Student: The target is lipoate--protein ligase from Candidatus Methanomethylicaceae.

Target sequence, possibly a single domain: MERECVRKLKDGKMAKVRLIIEDGVIKDVKITGDFFAHPEDGIEIIEKELIGKELYSARQAIESASGGIALVGLHVEDLIAMVQECLDGSMG

Starting minibinder: GEEEIVAIAEREFERAVAAGALVYEELYEAYLRGVAEELGLPSLDDPDRQIYLGTLLSRVIHRVSPELAERIKAEIEAARAQ

This is the structural model for those sequences.
């Protein structure tokens, strides 16, 4: 099942999270938005860590993966909230 | 298609830097406006377009100016230490 969350961030910037979820488990992730990430593949590192996670493990996965990642325009708490929103909406 | 958009994005990034934009927010505003004009977009009210162009800017910064990417990282880390 596909779920999508689009959120207006501070300063008029936007972010989108798209999940493919099967039985409450994340099978695929795409995170996009008008924010800067360092290292260059920082968002992909977060995406990879989220594969196989579910509602109650997504926060720790994001926090763990993001420890070495610098973000401008997107806060880790916003990303956690967006992913949890997608997962919670899919759990009906 | 996409290769043309990437080429435009790189050109507009370089133009913004040459004009003196040295911090992410200045680059973002100048970049986004310049790319939208080159593509003939009436506005940036379309969230999907804004998200796409903004995502592309992060990659363009790393590709065209790794030095600036490191500086932006350092500024974020310095701000967090406050």
């Amino acid at each position: 099942m596909e779920r999508e969350c689009v959120r207006k961030l501070k300063d008029g910037k936007m972010a989108k999270v798209r999940l493919i979820i099967e039985d409450g488990v994340i099978k695929d992730v795409k995170i996009t938005g008008d924010f800067f990430a360092h290292p260059e593949d920082g968002i992909e590192i977060i995406e990879k860590e989220l594969i196989g996670k579910e509602l109650y493990s997504a926060r720790q996965a994001i926090e763990s993966a993001s420890g070495g990642i610098a973000l401008v325009g997107l806060h880790v708490e916003d990303l956690i909230a967006m992913v949890q929103e997608c997962l919670d909406g899919s759990m009906g | 298609g996409e290769e043309e958009i990437v080429a435009i994005a790189e050109r507009e990034f370089e133009r913004a830097v040459a004009a003196g934009a040295l911090v992410y927010e200045e680059l973002y505003e100048a970049y986004l406006r310049g790319v939208a004009e080159e593509l003939g977009l009436p506005s940036l009210d379309d969230p999907d377009r804004q998200i796409y162009l903004g995502t592309l800017l992060s990659r363009v910064i790393h590709r065209v100016s790794p030095e600036l990417a490191e500086r932006i990282k350092a500024e974020i880390e310095a701000a967090r230490a406050q």

All structures and binding outcomes here are computed predictions, not measurements.

What does the binder change Glu12Arg do?

Tutor: It is predicted to be tolerated, with no real gain. Position 12 is in the binder's first helix, and neither glutamate nor arginine keeps a contact with the target there. The starting design remains the template, the best design so far, on which each new variant is built.

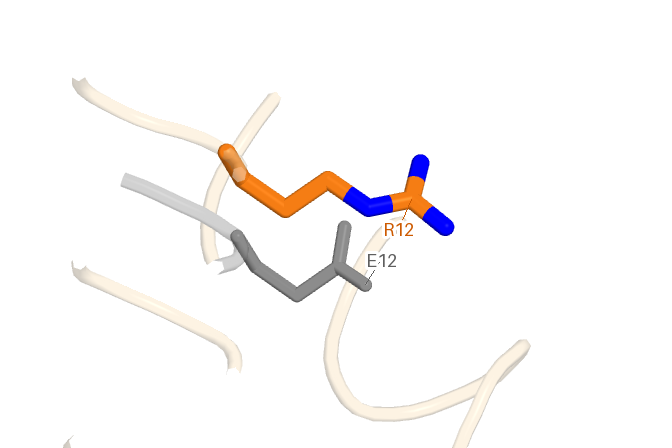
Glu12Arg, with the old side chain gray and the new one orange; target residues, blue in close-ups, are too distant to appear here. Throughout, dashed lines are the polar contacts of just the one model drawn; the discussion ignores those that don't recur across predictions.

Student: And the same charge reversal nearby, Glu14Arg?

Tutor: Predicted binding is essentially unchanged. This helix 1 position also stays out of contact with the target. Elsewhere, binder Thr55 loses its backbone-to-backbone hydrogen bond with target Gly33, at no evident cost. The template stays.

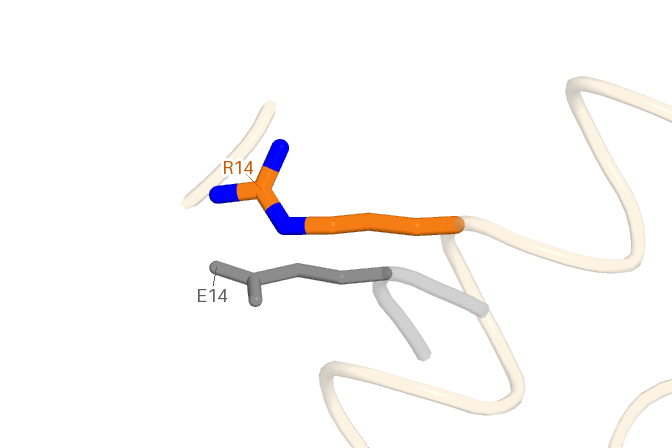
Glu14Arg, with no target residue near enough to show.

Student: What about Thr55Glu, Leu56Ile and His62Gln together?

Tutor: That variant is predicted to be very damaging and is dropped. All three changes are in helix 3. In the template, Leu56 has no lasting target contact, but Thr55 hydrogen-bonds to target Gly33. Binder His62 lies against target Phe36, His38, Pro39 and Glu40 and hydrogen-bonds to the backbone of target Ala37. Losing that ring could be costly, as could a charge at 55, but the variant has no reliable bound structure to tell us.

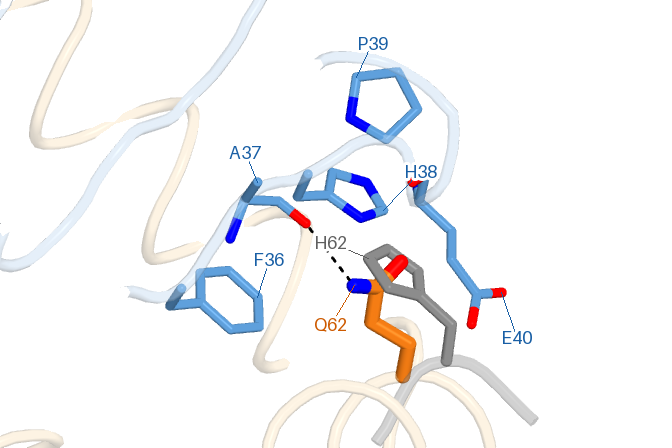
His62Gln beside target Phe36, Ala37, His38, Pro39 and Glu40.

Student: How do Arg33Ala, Thr55Met and Ser58His fare?

Tutor: Together they are predicted to boost binding, and all enter the template. Position 33, in helix 2, is out of contact before and after. In helix 3, Met55 trades threonine's hydrogen bonds to target Gly33 for packing against target Thr32. His58 keeps serine's contact with target Phe36 and its hydrogen bond to the Ala37 backbone, while the larger residue also rests on target Ala37 and Glu40. Binder Arg63 gains a salt bridge to that glutamate. Fuller coverage of this target loop may be the benefit, though no single change can be credited.

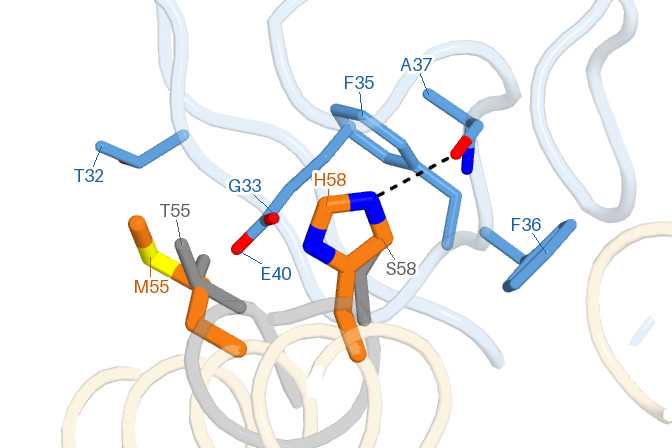
Ser58His and Thr55Met with target Thr32, Gly33, Phe36, Ala37 and Glu40.

Student: What happens with Ile51Leu, Ala69Leu, Ile72Val and Lys73Arg?

Tutor: The set is computed to be highly unfavorable, so the template is kept. Binder Ile51, in helix 3, normally nestles against target Met14, Thr32 and Gly33. In helix 4, Ile72 meets target Phe36, Lys73 meets target His38, and Ala69 grazes both. The variant cannot be placed on the target with confidence. Reshaping two packed patches at once may spoil the fit, even though each residue keeps its chemical class.

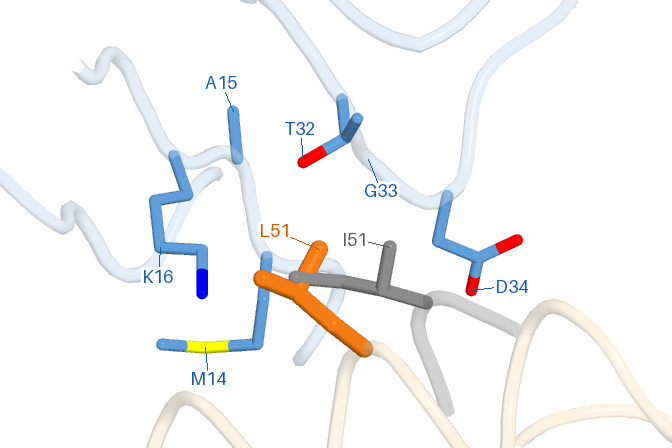
Ile51Leu near target Met14, Thr32 and Gly33.

Student: And Met55Val alone?

Tutor: This variant is predicted to bind more weakly. Methionine reaches from helix 3 to target Thr32, whereas the short, branched valine only brushes target Gly33. That suggests reach matters here, beyond simply being nonpolar. Met55 stays.

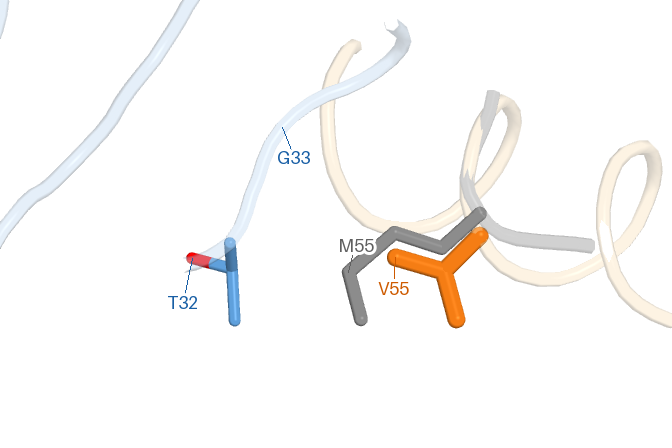
Met55Val with target Thr32 and Gly33.

Student: What does Ile76Val do?

Tutor: It is predicted to be advantageous and is carried forward. Isoleucine in helix 4 touches target Ala70, Leu71 and Val72, while valine keeps only Ala70. Meanwhile, binder Arg80 gains a hydrogen bond to the backbone of target Ile69. Perhaps the smaller side chain lets the end of the helix settle better against this strand.

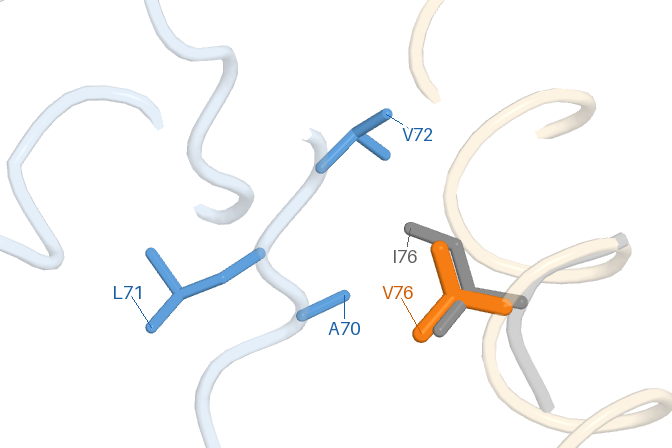
Ile76Val facing target Ala70, Leu71 and Val72.

Student: How about Val64Tyr?

Tutor: That change is predicted to be harmful, and Val64 is retained. Neither residue at this helix 3 position holds a target contact, so the effect seems indirect. Binder Tyr24 loses its hydrogen bond to the backbone of target Asp34, and binder His58 switches its backbone partner from target Ala37 to Phe35. The bulky ring may shift how the helices sit.

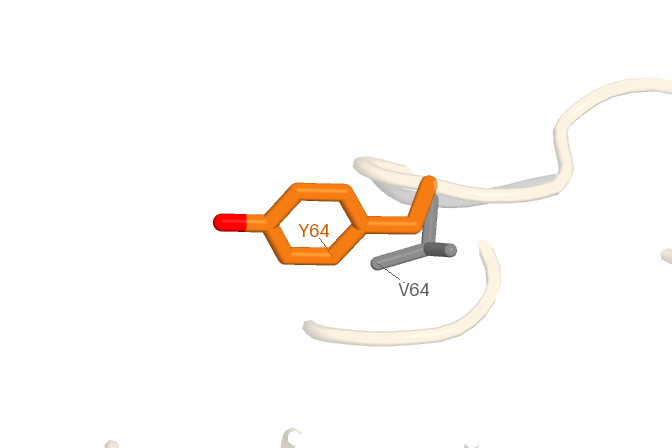
Val64Tyr, with no target residue within drawing range.

Student: What comes of Glu25Asp, Ala36Leu and Val60Leu?

Tutor: The combination is predicted to be helpful and becomes the template. Asp25, in helix 2, behaves like the glutamate, forming a salt bridge with target Lys13 while lying near the like-charged target Asp11. Positions 36 and 60, in helices 2 and 3, remain off the interface. Binder Tyr24 now also leans on target Lys13, and binder Arg63 on target Glu40. The leucines might firm up the helical bundle, but their share cannot be separated from the aspartate's.

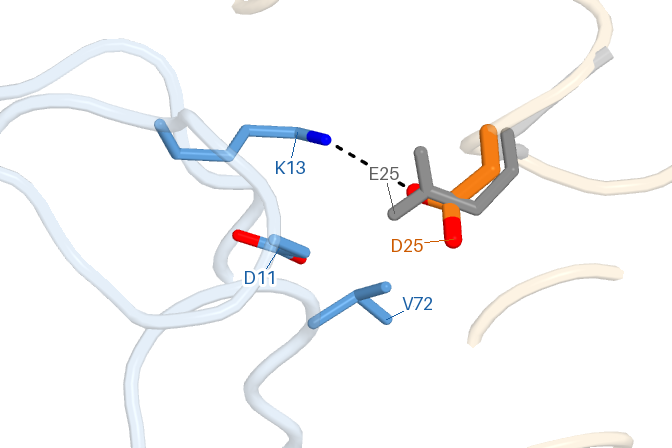
Glu25Asp with target Asp11, Lys13 and Val72.

Student: And Tyr28Arg?

Tutor: It is predicted to be harmless but no improvement, so Tyr28 stays. This helix 2 tyrosine lies against target Lys13 and Asp34 and hydrogen-bonds to the latter. Arginine makes a salt bridge with that aspartate, but brings its positive charge close to the lysine. Attraction and repulsion may roughly cancel.

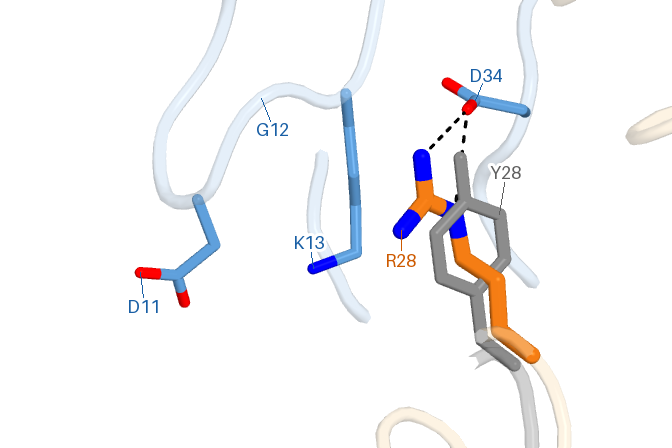
Tyr28Arg among target Asp11, Gly12, Lys13 and Asp34.

Student: What about Gln50Ser, Gly54Asp and Glu70Asp?

Tutor: They are predicted to diminish binding greatly, and none is kept. In the template's helix 3, Gln50 hydrogen-bonds to target Asp34 and the backbone of target Gly12, while Gly54 skims target Gly33 and Asp34. Glu70, in helix 4, hydrogen-bonds to target His38. No dependable complex emerges for the variant. Shorter side chains at 50 and 70 might miss their partners, and Asp54 might crowd and repel target Asp34.

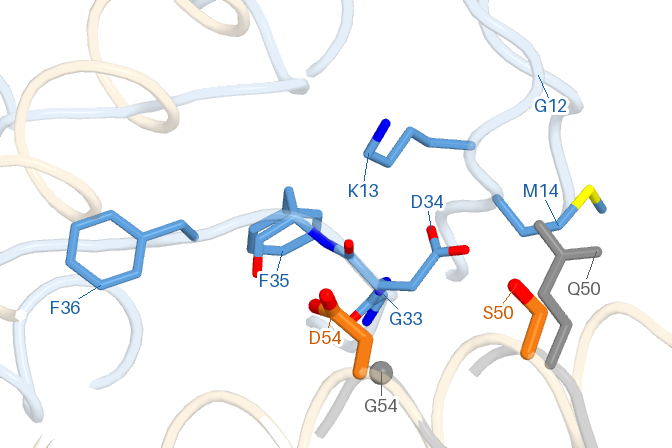
Gln50Ser and Gly54Asp overlaid on the template's pose, near target Gly12, Met14, Gly33 and Asp34.

Student: How does Tyr24Trp fare?

Tutor: Weaker binding is predicted, so the template keeps Tyr24. Tryptophan still reaches from helix 2 to target Phe35, Phe36 and Val72, but loses the contact with target Lys13 and the hydrogen bond to the backbone of target Asp34. Tyrosine seems to suit this spot because it offers both a ring for the nonpolar patch and a hydroxyl for the backbone.

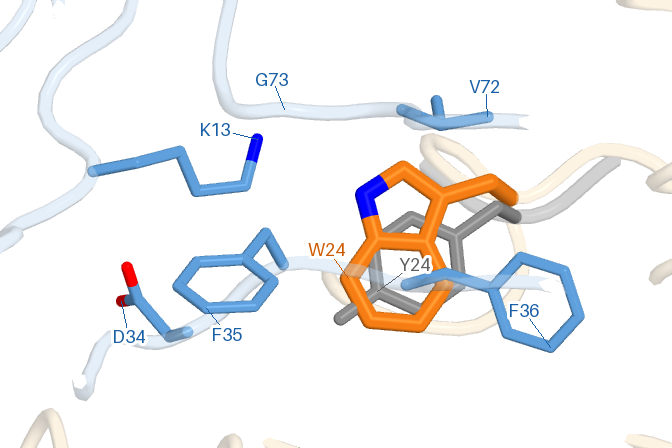
Tyr24Trp with target Lys13, Asp34, Phe35, Phe36 and Val72.

Student: What do Tyr28Pro, Ile61Thr and Arg80Ala do?

Tutor: This variant is predicted to be severely harmful and is set aside. It replaces the binder ring lying on target Lys13 and Asp34, an isoleucine against target Phe36, and the arginine bonded to the backbone of target Ile69. Proline could also distort helix 2. With the bound arrangement uncertain, any of these might be responsible.

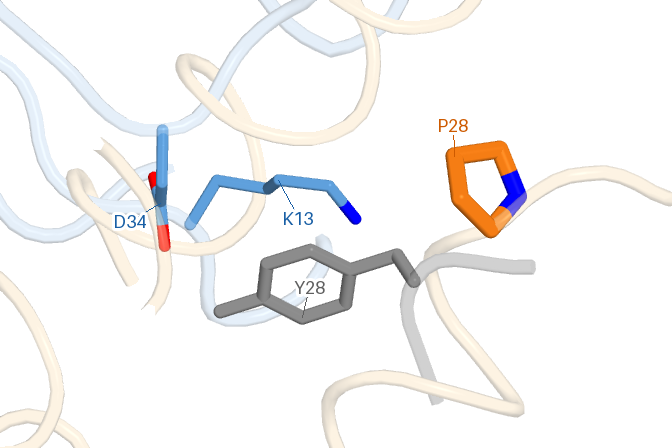
Tyr28Pro overlaid on the template's pose, beside target Lys13 and Asp34.

Student: And Ile61Arg by itself?

Tutor: It is computed to be strongly unfavorable, and Ile61 stays. This helix 3 isoleucine is one of the binder residues surrounding target Phe36, and with arginine there, no convincing placement is found. A long, charged side chain probably cannot fit in that largely nonpolar pocket.

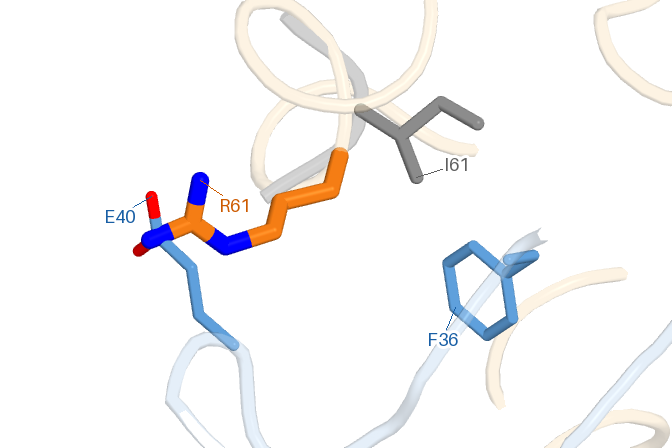
Ile61Arg overlaid on the template's pose, with target Phe36 and Glu40.

Student: What about Ala69Tyr?

Tutor: The variant is predicted to bind far more weakly, so Ala69 is kept. Alanine in helix 4 only grazes target Phe36 and His38. Tyrosine presses directly on that phenylalanine, but binder His58 loses its hydrogen bond and packing with target Ala37, and binder Tyr24 comes off target Phe35. The added bulk appears to displace the target loop, costing more than the new contact offers.

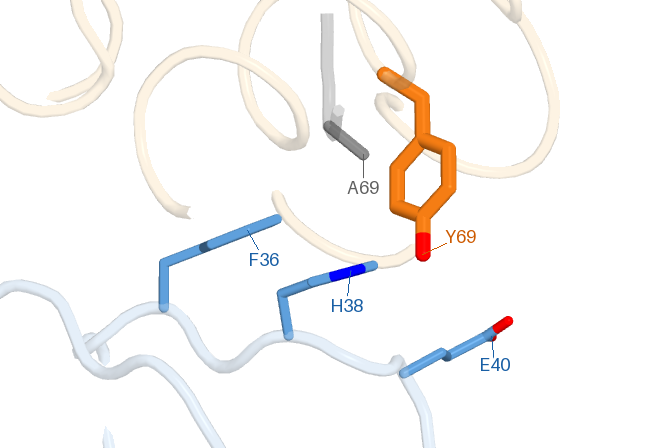
Ala69Tyr near target Phe36, His38 and Glu40.

Student: How do Asp25Glu, His62Asn and Ile72Ala turn out?

Tutor: They are predicted to be highly damaging, leaving the template as it is. Glu25 keeps the salt bridge to target Lys13. Asn62, however, loses histidine's hold on target Phe36, Ala37, His38 and Glu40, and Ala72 no longer reaches target Phe36. Binder His58 also lets go of target Ala37. The two shortened side chains are the likelier causes, though neither is tested alone.

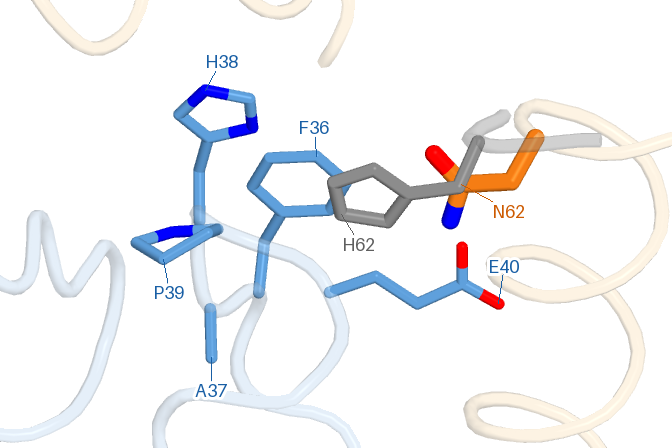
His62Asn beside target Phe36, Ala37, His38, Pro39 and Glu40.

Student: And Ile5Thr, Val23Asp, Ser65Ala and Glu75Asn?

Tutor: This variant is predicted to bind more tightly and becomes the template. Position 5 is in helix 1, positions 23 and 65 are in loops, and 75 is in helix 4. None keeps a target contact before or after, so the contacts do not explain the gain.

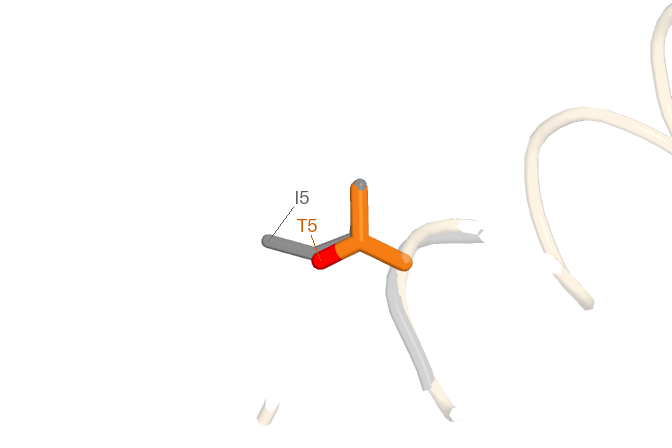
Ile5Thr, with no target residue close enough to appear.

Student: Which design is best overall?

Tutor: That one, which is predicted to bind much more tightly than the start. It carries Ile5Thr, Val23Asp, Glu25Asp, Arg33Ala, Ala36Leu, Thr55Met, Ser58His, Val60Leu, Ser65Ala, Glu75Asn and Ile76Val.

Final sequence: GEEETVAIAEREFERAVAAGALDYDELYEAYLAGVLEELGLPSLDDPDRQIYLGMLLHRLIHRVAPELAERIKANVEAARAQ

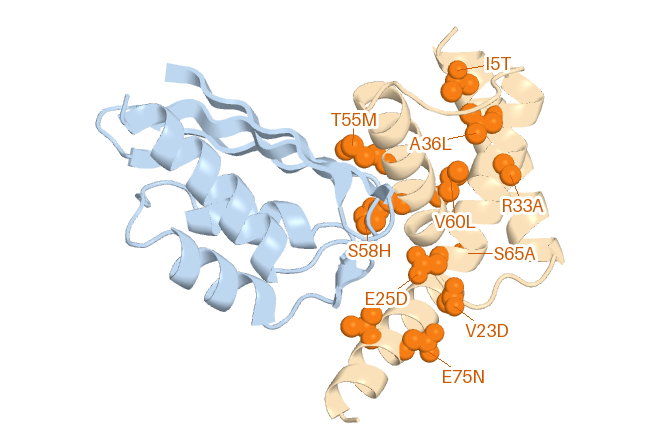
The whole final complex, with the target pale blue, the binder pale orange and side chains that differ from the start as orange spheres.

Student: So what does this target want from a binder?

Tutor: The predictions favor a close fit around the target loop from Asp34 to Glu40, especially Phe36. The binder surrounds that ring with aromatic Tyr24, nonpolar Ile61 and Ile72, and histidines at 58 and 62. Hydrogen bonds to the target backbone seem important too, from Tyr24 to target Asp34 and from both histidines to target Ala37.

Around this center, the best design places nonpolar Ile51 and long Met55 against target Thr32, and a modest valine at 76 against target Ala70. Binder Tyr28 and Gln50 hydrogen-bond to target Asp34, and binder Glu70 to target His38. Binder Asp25, Asp48 and Arg63 pair with the opposite charges of target Lys13, Lys16 and Glu40.

The predictions disfavor arginine at binder position 61, bulky tyrosine at 64 or 69, tryptophan at 24 and valine at 55. Replacing binder Gln50, His62 or Ile72 also looks risky, although that evidence comes only from combined changes.